Designing a minibinder against HxsD

Our target is HxsD, a protein of the His-Xaa-Ser system, or possibly one domain of it: MSDVSEEIKVINNMEIHTDHVLVSVNPKIFPMEIIRGASYTITDKAYVVISGNPNEEVIVELRPKKNQDLETLGREFNNELLNYYVYVDQSERNRSLREMIMKRALMTNVKIESPEKEGDKKNE

The site is an exposed strand edge, flanked by a helix and loops. We approach it with this 72-residue minibinder: LRNRLSPATRRRFLRLMLAAIERGEAPPGEIFASPNGVYADPADYDPSDGPFLQIIVAEDDDAEAFIRELLQ

Predicted complex (target, then binder):
């Protein structure tokens, strides 16, 4: 019997349901390799179900293994996407500028716990 | 969210995954399905064939039990 209305809370790229959170990912920004990399990292806290269209939108369903805050879980996944993207991209190419642009474009969807600014010093 | 699987397609893919697990053909912790079946290597998937479903769990998790729970 499901007489209970499901409340779905939408925050940025996340839909928060009763027992899971859905995260919408643009695969043109985060390729599937990166989405899977972030998923591997979060399996200590959640089961991961990935689906959708890898040319348009990929949906990551996070189901917590233990009672935990779903909004926080979704934000942690977004943080892992960004971390894994930076890790992969830094070792390959001259992409530091694109990397900064991508981080800024996605900042509204990802909470940064400690906004420490390194002393950036440009001599020119 | 625009590209959700229909409930019927999701159930179909989950059942394909269970069948692959029963045959010993699914890798531990990571299972991938598409309209063409269950893949050992997601690189063989062509997105023009349709949507996909992938399950990723920790190495010590029971993927089969999780999939059965999703089917309920």
């Amino acid at each position: 019997m499901s007489d209970v209305s499901e409340e779905i809370k939408v925050i940025n790229n996340m839909e928060i349901h009763t027992d899971h959170v859905l995260v919408s990912v643009n695969p043109k920004i985060f390729p599937m390799e990166i989405i899977r990399g972030a998923s591997y990292t979060i399996t200590d806290k959640a089961y991961v179900v990935i689906s959708g269209n890898p040319n348009e939108e990929v949906i990551v369903e996070l189901r917590p293994k233990k009672n935990q805050d779903l909004e926080t879980l979704g934000r942690e996944f977004n943080n892992e996407l960004l971390n894994y993207y930076v890790y992969v991209d830094q070792s390959e190419r001259n992409r530091s500028l694109r990397e900064m642009i991508m981080k800024r474009a996605l900042m509204t969807n990802v909470k940064i716990e400690s906004p420490e600014k390194e002393g950036d010093k440009k001599n020119e | 969210l625009r590209n959700r699987l229909s409930p019927a397609t999701r159930r179909r893919f989950l059942r394909l995954m269970l069948a692959a697990i029963e045959r010993g053909e699914a890798p531990p912790g990571e299972i991938f399905a598409s309209p063409n079946g269950v893949y050992a290597d997601p690189a063989d998937y062509d997105p023009s064939d349709g949507p996909f479903l992938q399950i990723i769990v920790a190495e010590d998790d029971d993927a089969e039990a999780f999939i059965r729970e999703l089917l309920q």

One binder strand pairs with the backbone of target Val48 and Ile50, while binder Phe52 nestles between target Met32 and Pro54. All the structures and binding effects here, however plausible, are predictions rather than measurements. Each mutant is built on the current lead, initially this starting design.

We begin with N3A+E30N. Binder loop residue Asn3 touches target Asn53 and Glu57, and binder strand residue Glu30 hydrogen-bonds to target Tyr40. Against the target, this mutant is predicted to outperform the starting design. Ala3 keeps a backbone hydrogen bond to target Glu57, while Asn30 makes no lasting contact. The contacts don't explain the gain, but both mutations carry forward.

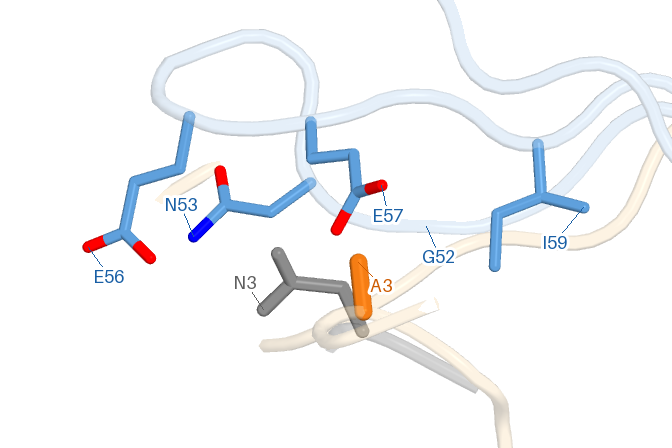
N3A near target Asn53 and Glu57, with the old side chain gray, the new orange and target residues blue. Only one of the repeated predictions is pictured each time, with dashes for its possible hydrogen bonds; the text goes by what most predictions agree on, which may be fewer bonds.

A3W+Q54M changes that alanine and binder strand residue Gln54, which hydrogen-bonds to target Arg36. Put simply, the pair is expected to make the binder stick far less tightly. Trp3 touches more of the target loop, but Met54 cannot keep the side-chain hydrogen bond, a possible cause.

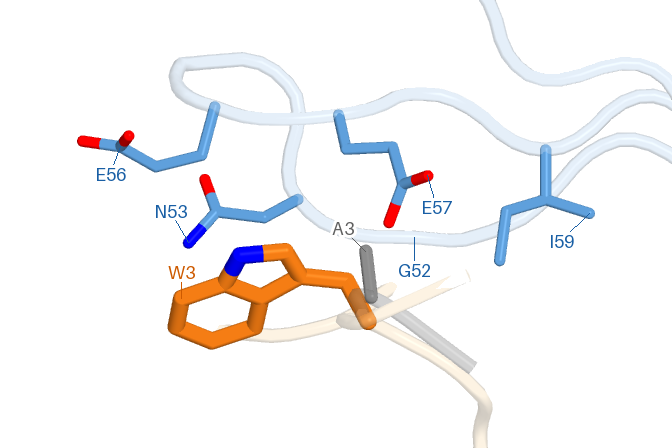
A3W near target Gly52, Asn53 and Glu57.

In L1K+D61Y, we replace binder Leu1, lying against target Leu22 and Ile59, and binder loop residue Asp61, salt-bridged to target Lys65. Owing to these mutations, the modelled complex weakens. Lys1 lets go, and Tyr61 touches target Tyr47 and Lys65 without a complementary charge, which may explain the loss.

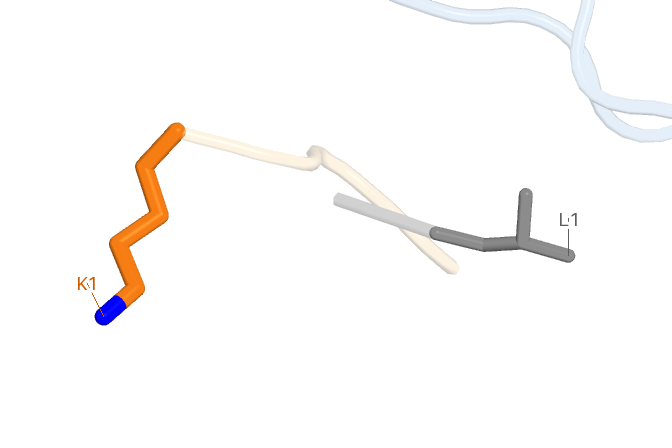
L1K, with the old binder overlaid on the new pose.

A3I+L53F alters binder Ala3, beside target Glu57, and binder strand residue Leu53, resting on target Val49. This mutant is predicted to perform worse than the current lead. Ile3 keeps only its backbone bond. Phe53 still meets target Val49, but binder Ile55 no longer does, perhaps because of crowding.

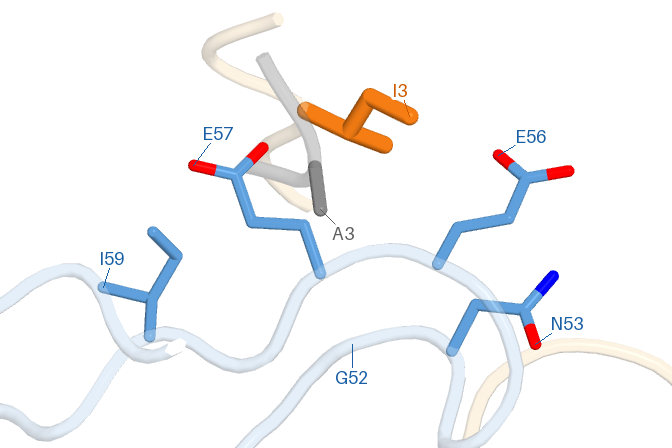
A3I near target Asn53 and Glu57.

Consider F52Y+A58V, both in loops. Binder Phe52 touches target Met32, Ile50, Pro54 and Val58, and binder Ala58 meets target Thr43. The computed result is a much looser grip. Val58 on the binder keeps that contact, but Tyr52 loses target Met32, Ile50 and Val58, suggesting that a hydroxyl suits this greasy pocket poorly.

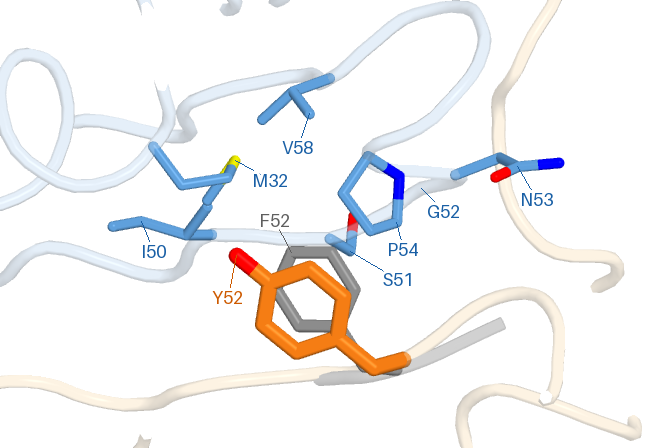
F52Y with target Met32, Ile50 and Pro54.

R10A+L53V changes binder helix residue Arg10, salt-bridged to target Glu61, and the leucine on target Val49. With these mutations, the predicted complex weakens. The bridge disappears, Val53 only grazes the target strand, and the binder's N-terminal backbone bonds to target Glu57 go. Either shortened side chain could be responsible.

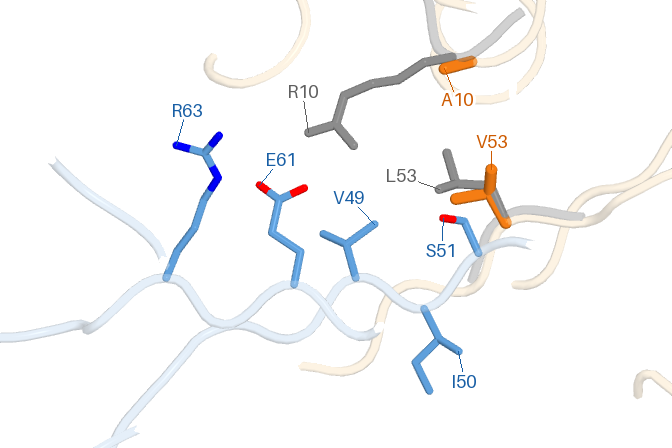
R10A+L53V with target Val49, Glu61 and Arg63.

F52T+V57K replaces the binder's pocket phenylalanine and its loop residue Val57, which leans on target Tyr47. Against the target, predicted performance falls far below the current lead's. No reliable pose emerges, so we cannot read new contacts, though threonine is plausibly too small and polar for the pocket.

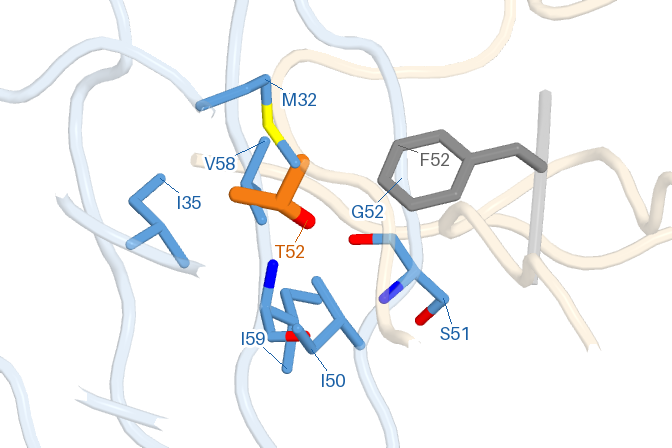
F52T overlaid on the earlier design's pose, near target Met32 and Ile50.

P51Y+L53V alters binder loop residue Pro51, which skims target Gly52, and again the leucine on target Val49. In short, the binder is expected to stick less tightly. Tyr51 settles against target Gly52, but Val53 again scarcely reaches the strand, making the shared valine a suspect.

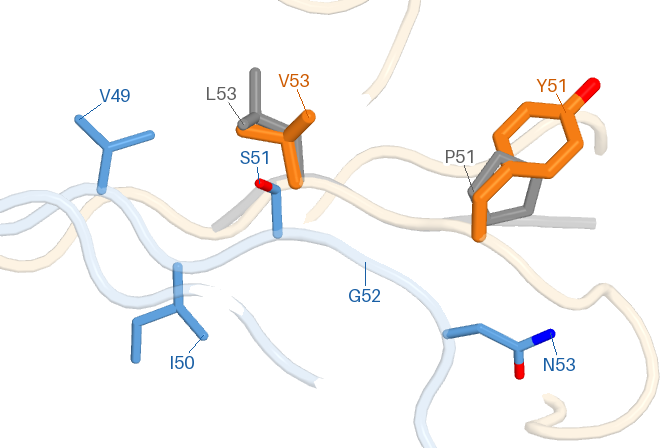
P51Y+L53V with target Val49 and Gly52.

Now take I56L+V57A. Binder Ile56, on the pairing strand, contacts target Arg36 and Tyr40, and its neighbor Val57 contacts target Tyr47. Owing to this pair, the modelled complex weakens greatly. Leu56 shifts to target Ile50, Ala57 hardly engages, and binder Asp61 loses its salt bridge. Side-chain shape seems to matter along this stretch.

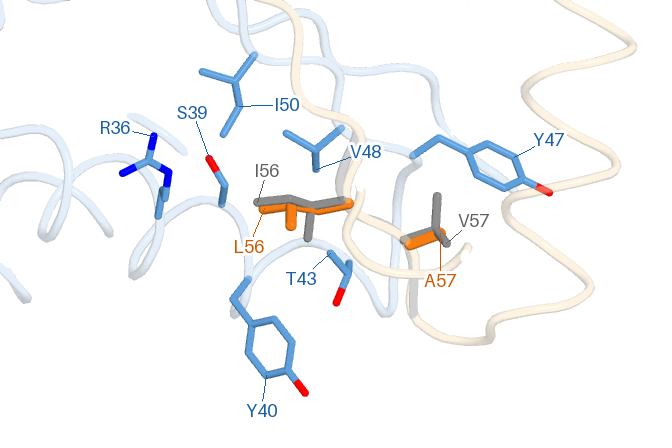
I56L+V57A with target Arg36, Tyr40 and Tyr47.

L1Q+I55T puts polar residues in place of binder Leu1, on target Leu22 and Ile59, and binder strand residue Ile55, on target Val49. The mutant is predicted to perform on par with the current lead, which stays. Gln1 has no stable contact and Thr55 very little, so the original packing appears dispensable.

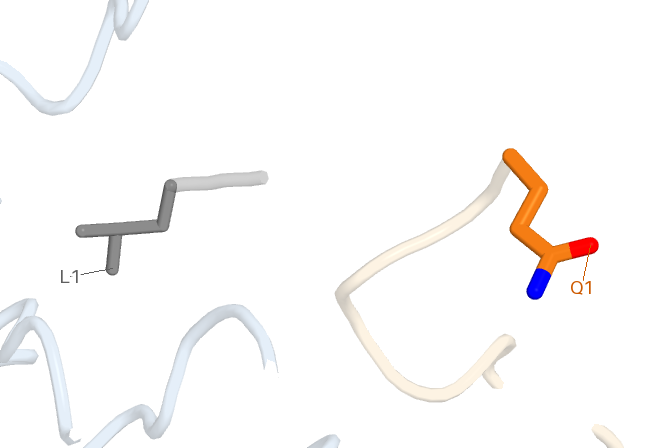
L1Q, with the old binder overlaid on the new pose.

L1F+F52H changes that same leucine and the phenylalanine beside target Met32. Put simply, the pair makes the modelled binder stick far less tightly. Phe1 keeps leucine's contacts and adds target Val23. His52 hydrogen-bonds to target Gly52 but loses target Met32, Ile50 and Val58, probably the costlier change.

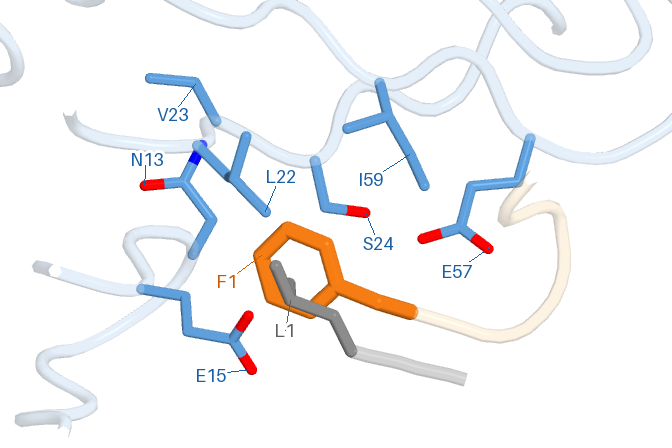
L1F with target Leu22, Val23 and Ile59.

L1Q+A43R changes binder Leu1, on target Leu22 and Ile59, and binder loop residue Ala43, which has no persistent target contact. With these mutations, the predicted complex strengthens. Gln1 only brushes the target, Arg43 makes no lasting contact, and binder Arg4 regains packing against target Ile59. That hardly explains the gain, and neither mutation alone gets the credit. Both join the current lead.

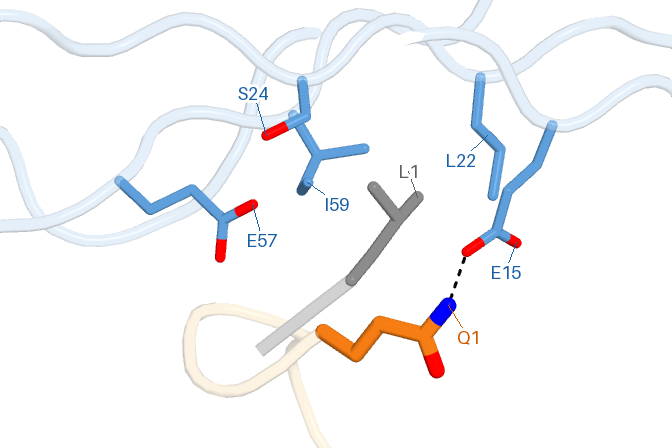
L1Q near target Glu15, Leu22 and Glu57.

Q54Y+I56K replaces binder Gln54, hydrogen-bonded to target Arg36, and binder Ile56, against target Tyr40. This mutant is computed to perform worse than the current lead. Backbone pairing survives, and Lys56 touches target Tyr40 and Thr43, but Tyr54 lacks the bond to Arg36. That loss, or added positive charge near the arginine, may be responsible.

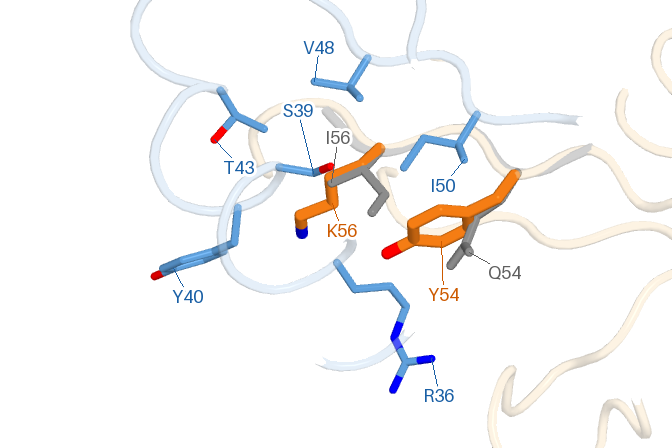
Q54Y+I56K with target Arg36, Tyr40 and Ile50.

Y45N+P47I changes binder loop residues Tyr45 and Pro47, both against target Pro54. The binder is expected to hold on less tightly. Ile47 keeps the contact while Asn45 loses it, suggesting that an aromatic ring against the target's proline is useful.

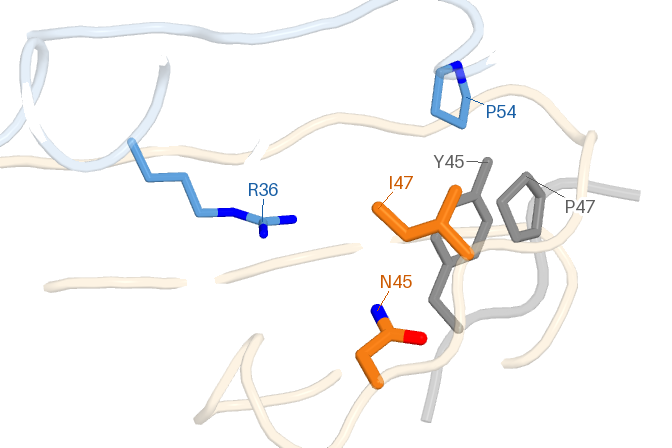
Y45N+P47I near target Arg36 and Pro54, with the old binder overlaid on the new pose.

F32L+F66Y alters binder strand residue Phe32, which grazes target Arg36, and binder helix residue Phe66, which covers target Tyr47, Val49 and Arg63. Owing to the pair, the computed complex weakens. Leu32 remains marginal. Tyr66 hydrogen-bonds to target Arg63 but leaves Val49, and binder Leu70 loses its contact, so the new bond may not repay the lost packing.

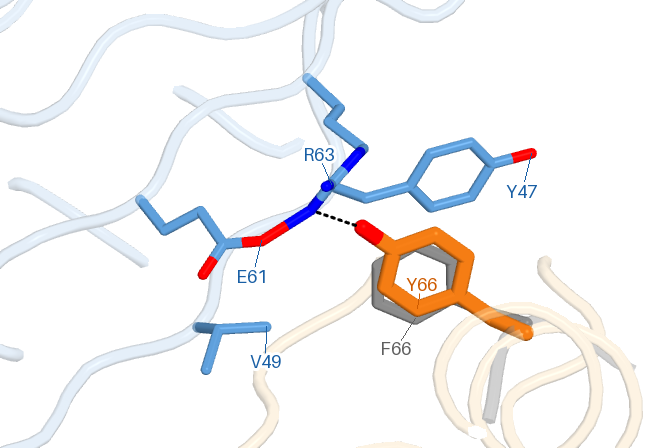
F66Y with target Tyr47, Val49 and Arg63.

L5I+I55V changes binder loop residue Leu5, on target Ser51, and binder Ile55, on target Val49. Predicted performance roughly matches the current lead, which we keep. Ile5 retains its contact and Val55 nearly disengages, again suggesting that this strand position tolerates less bulk.

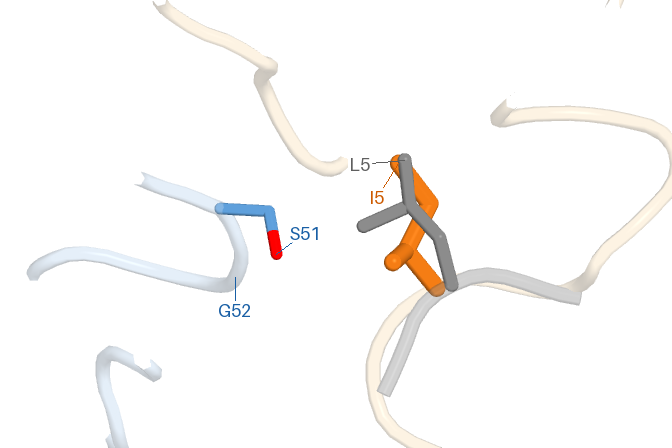
L5I with target Ser51 and Gly52.

R4H+L53F replaces binder loop residue Arg4, salt-bridged to target Glu15, and binder Leu53, on target Val49. Put simply, the modelled binder sticks less tightly. His4 still touches target Ile59 but loses the bridge, while Phe53 meets target Val49 and Ser51. Either lost charge or extra bulk could be the cause.

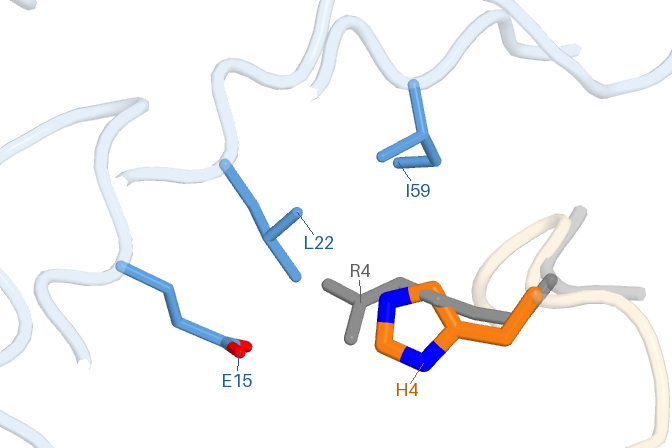
R4H with target Glu15, Leu22 and Ile59.

A58Q+D61Q changes binder Ala58, now just skimming target Thr43 and Lys65, and binder Asp61, which touches target Tyr47 and bridges to Lys65. With these mutations, the predicted complex weakens sharply. Both glutamines hydrogen-bond to that lysine, but neutral amides may be poor substitutes for a charge pair, and position 61 also leaves target Tyr47.

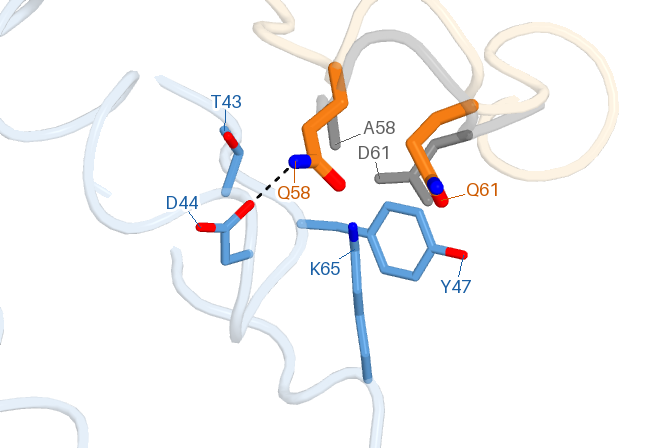
A58Q+D61Q with target Thr43, Tyr47 and Lys65.

The best design by prediction is therefore L1Q+N3A+E30N+A43R: QRARLSPATRRRFLRLMLAAIERGEAPPGNIFASPNGVYADPRDYDPSDGPFLQIIVAEDDDAEAFIRELLQ

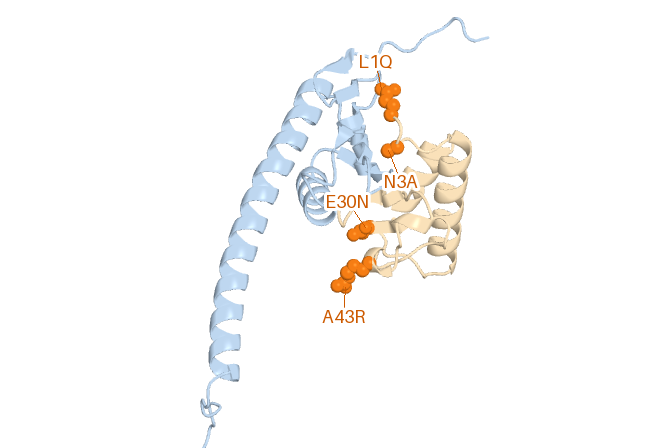
The final complex, with the target pale blue, the binder pale orange and side chains that differ from the start as orange spheres.

So what does HxsD want? Because mutations came in pairs, each lesson is an inference. The predictions favor a binder strand paired with target Val48 and Ile50, anchored by phenylalanine at binder position 52. Along that stretch, they favor Leu53 on target Val49, Gln54 bonding to target Arg36, and branched, hydrophobic Ile56 and Val57 against target Tyr40 and Tyr47.

Around this core, they favor aromatic packing from binder Tyr45 and Phe66, and salt bridges from binder Arg4, Arg10 and Asp61 to target Glu15, Glu61 and Lys65, respectively. Binder positions 1, 5 and 55 allow some variation, while position 3 seems best kept small. The predictions discourage adding polarity at binder position 52, resizing its neighbor Leu53, or trading a salt bridge for neutral contacts.